Interviewer: How can a small binder cover a surface of aromatic and aliphatic side chains while accommodating the charges around it? That is the problem at this site on the bacterial transcription antitermination protein RfaH.

Target: MSDPITACQPHEPAATGWYLAYTKPRSEQAASAQLARQGYAIYLPLYKTLVRTAEGMAVRHGPMFPRYVFFRPGSAGQSIAPVRSTLGVSHVVRFGATPATVDDALVAALRGFEQQREQASPADLSALKAGRRVVVCAGPLKGLEGLVSATAGKRITVLLDVLGRQTRVSVPDHQLQALAA

Starting minibinder: MKIEFEGSFEEFRGPLLEFLMSLKKRSGKYSSIKQEGNKIVLRSEKNPNLEIEIELKPDGIIRLVFKQKQ

A model of the two together, with the target as the first chain:
């Protein structure tokens, strides 16, 4: 007996896309852990940033998309129905009655971006990249504006306009603030 | 014809995610989605001269390129 339902099984999309859970505020890690314990495959993309501290710039990781966690069934038969009542989850993202999905190719691009950014130098992550306009916000040169010309760790070489001429000075990164374009 | 846009990831990540979620619903408008490293290339089957390229640069810049060949 030929079964039309059998012909539909090769078209099952469970392995070709990711669902999205919208989490409660600041609950991305907690929701990810709870969903993983239920057997779902999880992807919580992180975004590496530099933040200013009293001691200079420090690396921080936060959710790439705040309040969103990618998930999919860990096995072919696993239902997504329990996800909406998982601790830390507000709801599953939908278009009408249909859960939203993101293709595997798009998730692969996000993983690539996350990996490349993790390997990025502080200069690549910093607003103080070469060619950026800056103002000196502390120290004896406070108030002068210029262009970043080079970076070396926590030292930034800035081309400043001093008395009508350009002068290169090395300043700590925490004494500089990027100017808006 | 080529039109390019750039913007910071922090500014555009919300609209980007909404766009990525909508692509499957809009697949009839775009016949293929290709991933090339940190780039996404969309091509229309109905209009093979139309291509959209989205680049997620490691420096935190998103670049969008719309190409229309004659």
């Amino acid at each position: 007996m030929s079964d039309p339902i059998t012909a539909c099984q090769p078209h099952e999309p469970a392995a070709t896309g990711w669902y999205l859970a919208y989490t409660k505020p600041r609950s991305e890690q907690a929701a990810s852990a709870q969903l993983a314990r239920q057997g779902y495959a999880i992807y919580l993309p992180l975004y590496k940033t530099l933040v200013r501290t009293a001691e200079g710039m420090a690396v921080r990781h936060g959710p790439m998309f705040p309040r969103y966690v990618f998930f999919r069934p860990g096995s072919a038969g696993q239902s997504i129905a329990p996800v909406r009542s998982t601790l830390g989850v507000s709801h599953v993202v939908r278009f009408g009655a249909t859960p939203a999905t993101v293709d595997d190719a798009l998730v692969a691009a996000l993983r690539g971006f996350e990996q490349q950014r993790e390997q990025a130098s502080p200069a690549d992550l910093s607003a103080l990249k070469a060619g950026r306009r800056v103002v000196v916000c502390a120290g004896p040169l406070k108030g002068l504006e210029g262009l970043v010309s080079a970076t070396a760790g926590k030292r930034i070489t800035v081309l400043l306009d001093v008395l009508g001429r350009q002068t290169r000075v090395s300043v700590p990164d925490h004494q500089l603030q990027a100017l808006a374009a | 014809m080529k039109i390019e846009f750039e913007g910071s990831f922090e500014e555009f990540r919300g609209p980007l995610l909404e766009f990525l979620m909508s692509l499957k619903k809009r697949s009839g408008k775009y016949s293929s989605i290709k991933q090339e490293g940190n780039k996404i290339v969309l091509r229309s089957e109905k209009n093979p001269n139309l291509e959209i390229e989205i680049e997620l640069k490691p420096d935190g810049i998103i670049r969008l390129v719309f190409k229309q060949k004659q």

Designer: Initially, the binder's first helix lays F9, L17, L20 and M21 against nonpolar target residues, with help from neighboring strands. All structures and outcomes here, whether gains, losses or ties, are computational predictions rather than measurements.

Interviewer: What happens with F9L+R13F, in that helix?

Designer: The modelled interaction gets much weaker, leaving no reliable pose. F9 ordinarily touches target Y47, M64, F65 and F113, while R13 hydrogen-bonds to the target's M64 backbone. Leucine offers less surface and phenylalanine cannot make that bond, so either could be responsible.

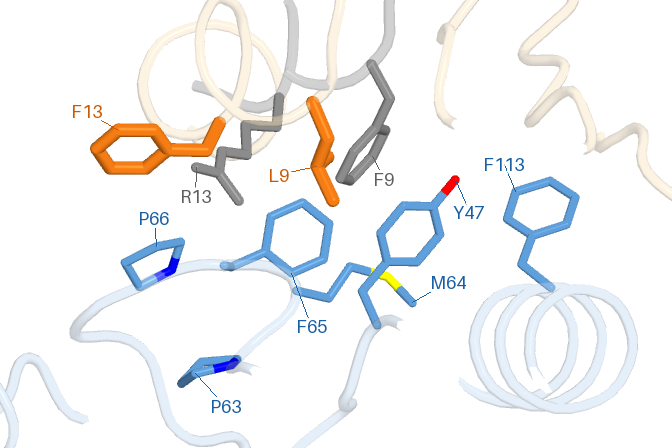
F9L+R13F near target Y47, M64, F65 and F113, with old side chains gray, new ones orange and target residues blue. Each close-up shows one of several predicted models, with close polar atoms joined by dashes; some don't hold up in repeat predictions, and the text doesn't count them.

Interviewer: And G14F, on the same helix?

Designer: It is predicted to bind better and becomes the running best. Glycine makes no lasting contact, whereas phenylalanine reaches target F65, P66 and Y68. Covering these rings probably outweighs the contact lost between binder L20 and target L110.

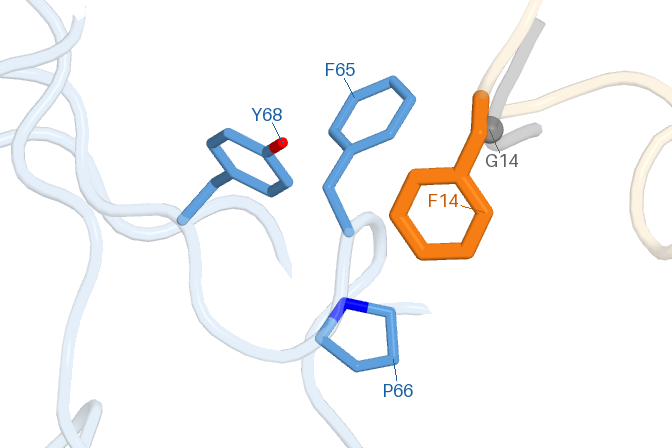
G14F with target F65, P66 and Y68.

Interviewer: What about K25R, further along?

Designer: Predicted binding is essentially unchanged, so lysine stays. Both long, positive side chains rest against target F95.

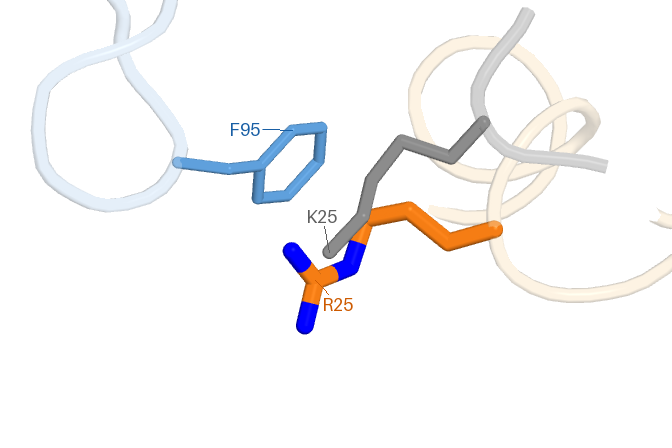
K25R beside target F95.

Interviewer: And the helix substitution E10Q?

Designer: The prediction holds about level, and glutamate stays. Glutamine still leans on target Y47 but loses the hydrogen bond to it, suggesting that this bond contributes little.

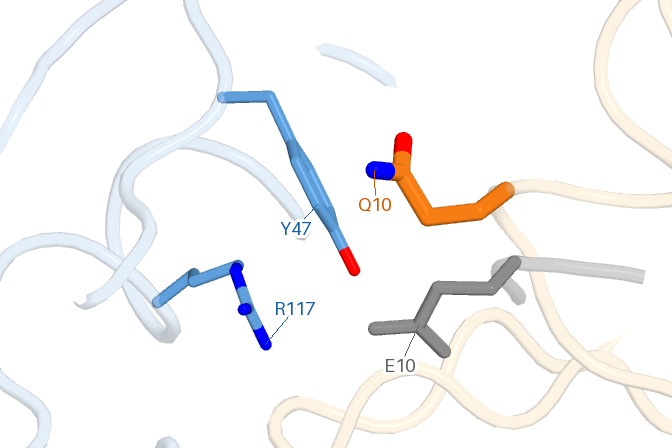
E10Q with target Y47 and R117.

Interviewer: How does M21R+Q35W+L56H fare?

Designer: Far worse in the model, with no dependable placement. In the running best, helix residue M21 nestles among target L20, V93, F95 and A100. On the strands, Q35 meets target A108 and A109, and L56 meets target F113. Burying arginine could be costly, though tryptophan's bulk or histidine's polarity may also matter.

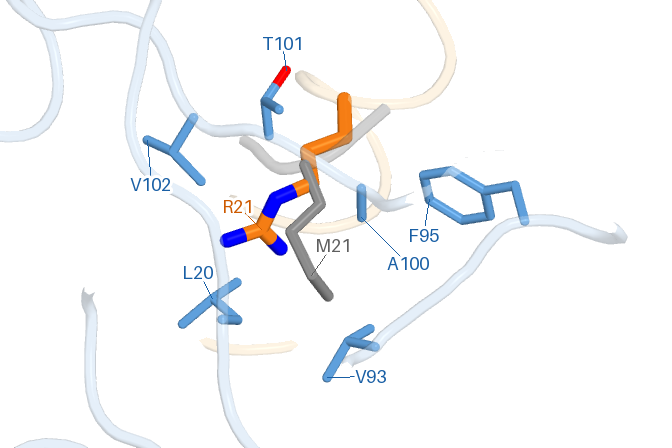
M21R overlaid on the earlier pose, among target L20, V93, F95 and A100.

Interviewer: What about R13Y+I40Y+D59R?

Designer: Predicted binding drops sharply, and the pose is uncertain. Tyrosines replace R13, with its bond to the target backbone, and strand residue I40, which touches target L106 and A109. The charge of loop residue 59 also reverses beside target D124. Crowding by the rings is plausible, but no substitution is isolated.

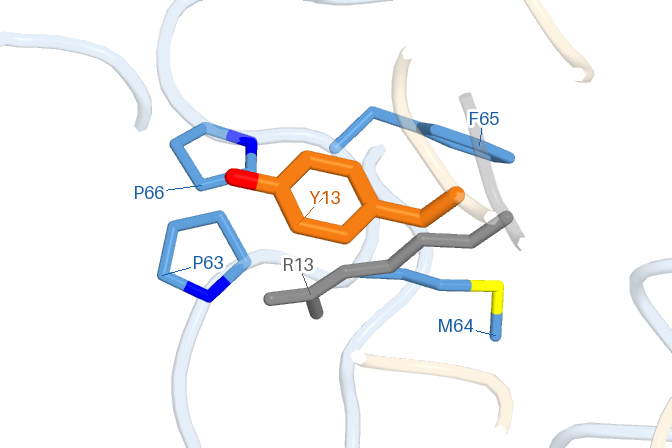
R13Y with target M64, F65 and P66.

Interviewer: And E10N+L23R+L56Y?

Designer: The modelled interaction gets much weaker as the binder shifts. N10 lets go of target Y47, helix residue 23 trades a graze of target L106 for F95, and Y56 still meets target F113. Despite a new backbone hydrogen bond between binder S22 and target T101, R13 loses its own bond and F14 leaves target F65 and P66. The gains apparently cannot compensate.

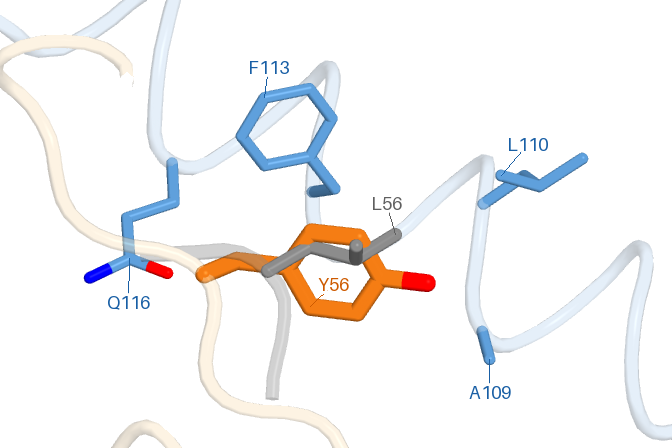
L56Y with target A109, L110, F113 and Q116.

Interviewer: What does S8D+D59E do?

Designer: It strengthens the modelled interaction, giving a new running best. On the first strand, D8 brushes target K129, where serine has no stable partner. E59 only skims target R117 and D124, whereas D59 presses against D124. Better charge matching may help, but these faint contacts explain little. E10 also loses its hydrogen bond to target Y47.

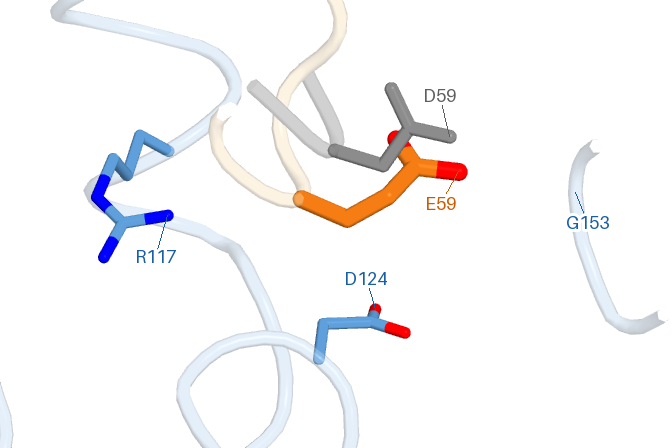
D59E with target R117 and D124.

Interviewer: And R13V+L17Q+P58N?

Designer: This design is predicted to bind far worse and finds no convincing pose. Valine cannot supply R13's hydrogen bond, and glutamine puts a polar group where L17 meets target F65 and Y68. Asparagine may loosen the loop where P58 touches target Q116 and bonds through its backbone to target R117. Their effects cannot be separated.

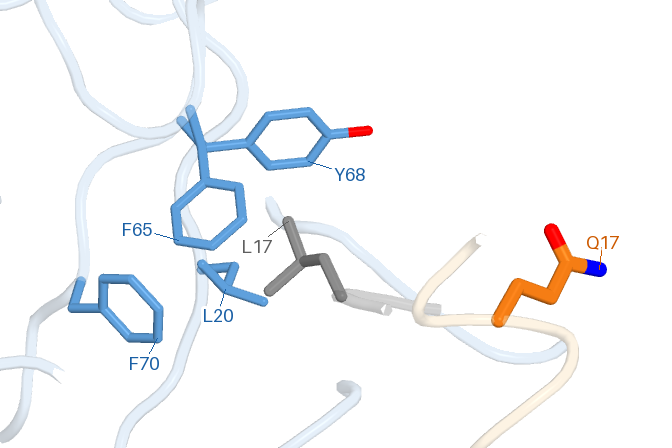
L17Q overlaid on the earlier pose, with target F65, Y68 and F70.

Interviewer: How about R13G+L20M+I40V?

Designer: The modelled interaction gets stronger, and all three join the running best. Binder M20 reaches target V102, L106 and L110, where leucine meets only L106, so its flexible chain may fit this patch better. V40 exchanges target L106 for A105 and keeps A109, which binder Q35 loses. G13 merely grazes target F65, so arginine's hydrogen bond is dispensable in this combination.

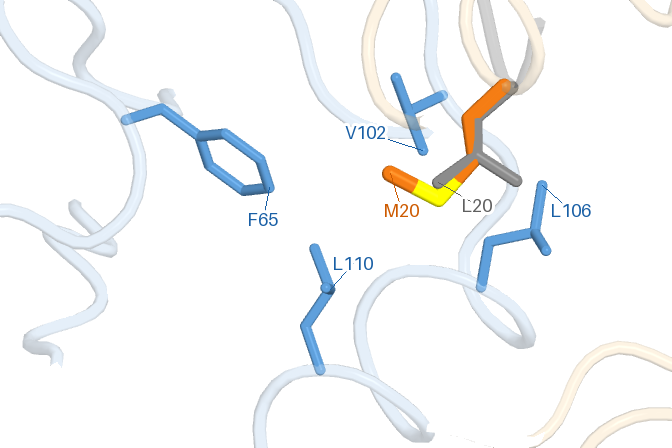
L20M with target F65, V102, L106 and L110.

Interviewer: What comes of F14N+L17R+P58M?

Designer: A large loss in predicted binding, with no trustworthy pose. F14 and L17 normally cover target F65 and Y68, which probably make poor neighbors for an amide and a charge. Replacing P58 may also disturb the loop's hold on target Q116 and R117.

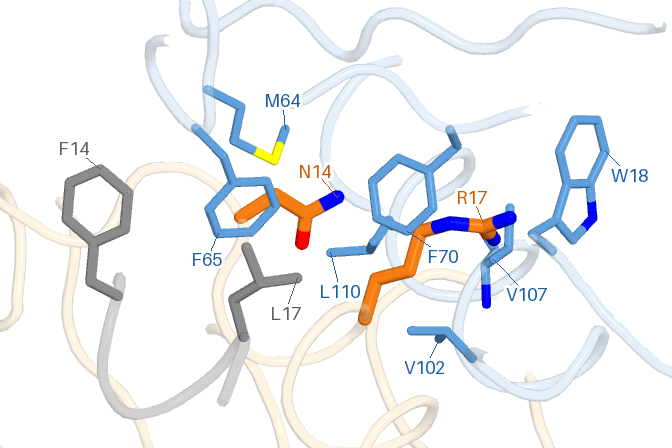
L17R+F14N overlaid on the earlier pose, near target M64, F65 and F70.

Interviewer: And K25R+Q35S+I52L?

Designer: It is predicted to bind better and takes over as the running best. R25 stays on target F95, S35 gives up glutamine's contacts with target A105 and A108, and strand residue 52 has no regular target contact before or after. Elsewhere, binder Y30 gains a hydrogen bond to target D103, although E59 approaches the similarly charged target D124. Since K25R alone is neutral earlier, the benefit may come indirectly from the strand changes.

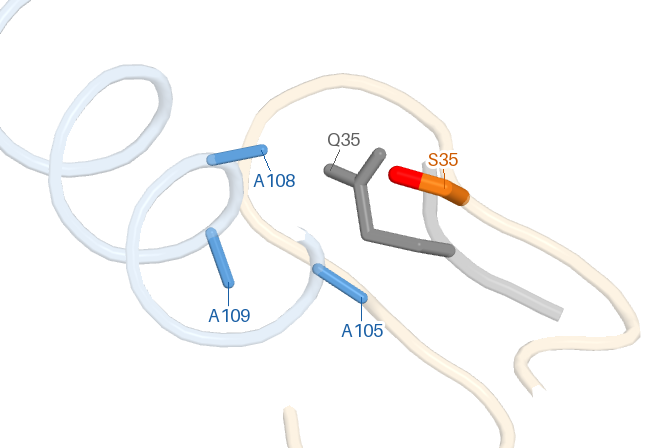
Q35S with target A105, A108 and A109.

Interviewer: What about R25K+G37P?

Designer: The modelled interaction gets far weaker, and the binder moves. K25 only brushes target F95, loop residue 37 loses its light contacts with target A108, A109, G112 and Q116, and V40 leaves target A109. Given the earlier tie between lysine and arginine, proline's rigid backbone is the likelier cause.

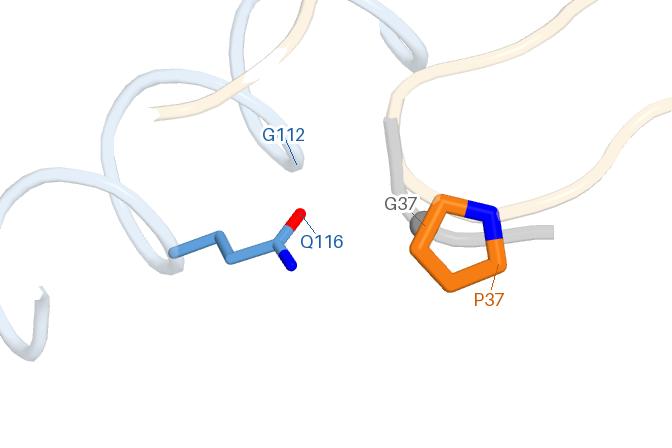
G37P with target G112 and Q116.

Interviewer: And L17I+K57W?

Designer: Predicted binding falls steeply. I17 keeps target F65 but exchanges Y68 and F70 for L106, while strand residue 57 only grazes target F113 either way. Binder I54 and L56 gain contacts, but F14 loses target P66, and M20 loses target V102 and L110. Isoleucine's branch near the backbone may unsettle the helix's fit, though tryptophan could contribute.

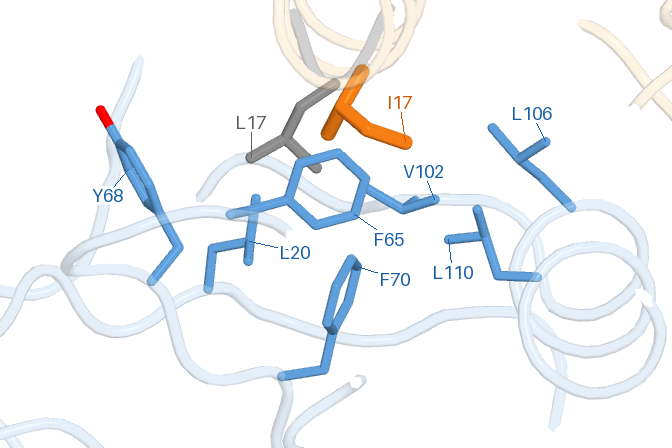
L17I with target F65, Y68, F70 and L106.

Interviewer: How does G13V+F14W+G37T turn out?

Designer: It is predicted to bind much worse, without a credible pose. Both glycines, which lightly touch the target, become branched residues, and a larger ring replaces F14 against target F65, P66 and Y68. Crowding is a reasonable guess, but its source is unresolved.

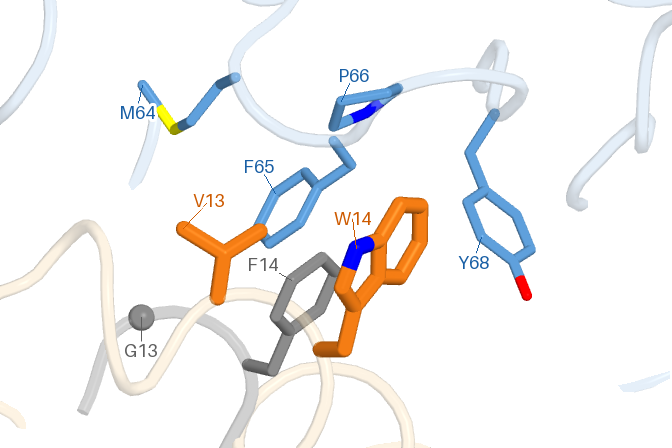
F14W+G13V with target M64, F65, P66 and Y68.

Interviewer: Which design is best overall?

Designer: The one carrying S8D+R13G+G14F+L20M+K25R+Q35S+I40V+I52L+D59E. It is predicted to bind far better than the start, with a confidently modelled interface.

Final sequence: MKIEFEGDFEEFGFPLLEFMMSLKRRSGKYSSIKSEGNKVVLRSEKNPNLELEIELKPEGIIRLVFKQKQ

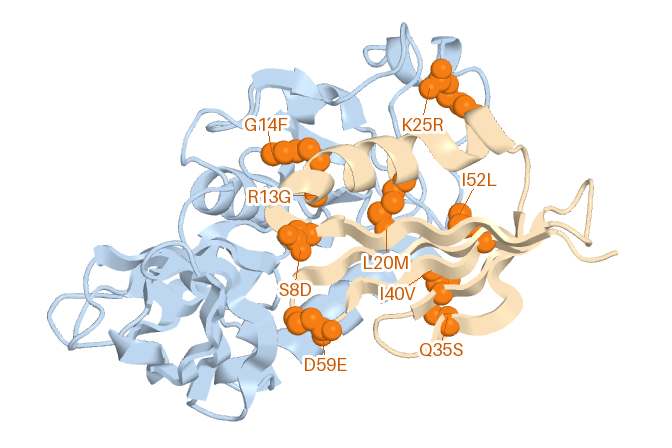
The final complex, with the target pale blue, the binder pale orange and side chains that differ from the start as orange spheres.

Interviewer: So what does this target want from a binder?

Designer: The predictions favor a closely fitted nonpolar helix face. Binder F9, F14 and L17 surround target F65, with phenylalanine at 14 the one gain traced to a single substitution. M20 covers target V102, L106 and L110, while M21 and the long chain of R25 meet target F95. On the strands, aliphatic V40 and L56 touch target A109 and F113, respectively.

Around that core, the favored design pairs binder D8 with target R132, binder K24 and Y30 with target D103, and binder N38 with target Q116. P58 and E59 make backbone hydrogen bonds to target R117 and K129.

The predictions argue against polar or charged residues at binder positions 14, 17 and 21, extra bulk at 40 or 56, and replacing F9, P58 or the glycines at 13 and 37. They also caution that even isoleucine may not stand in for L17. These warnings all come from combined substitutions, so each remains tentative.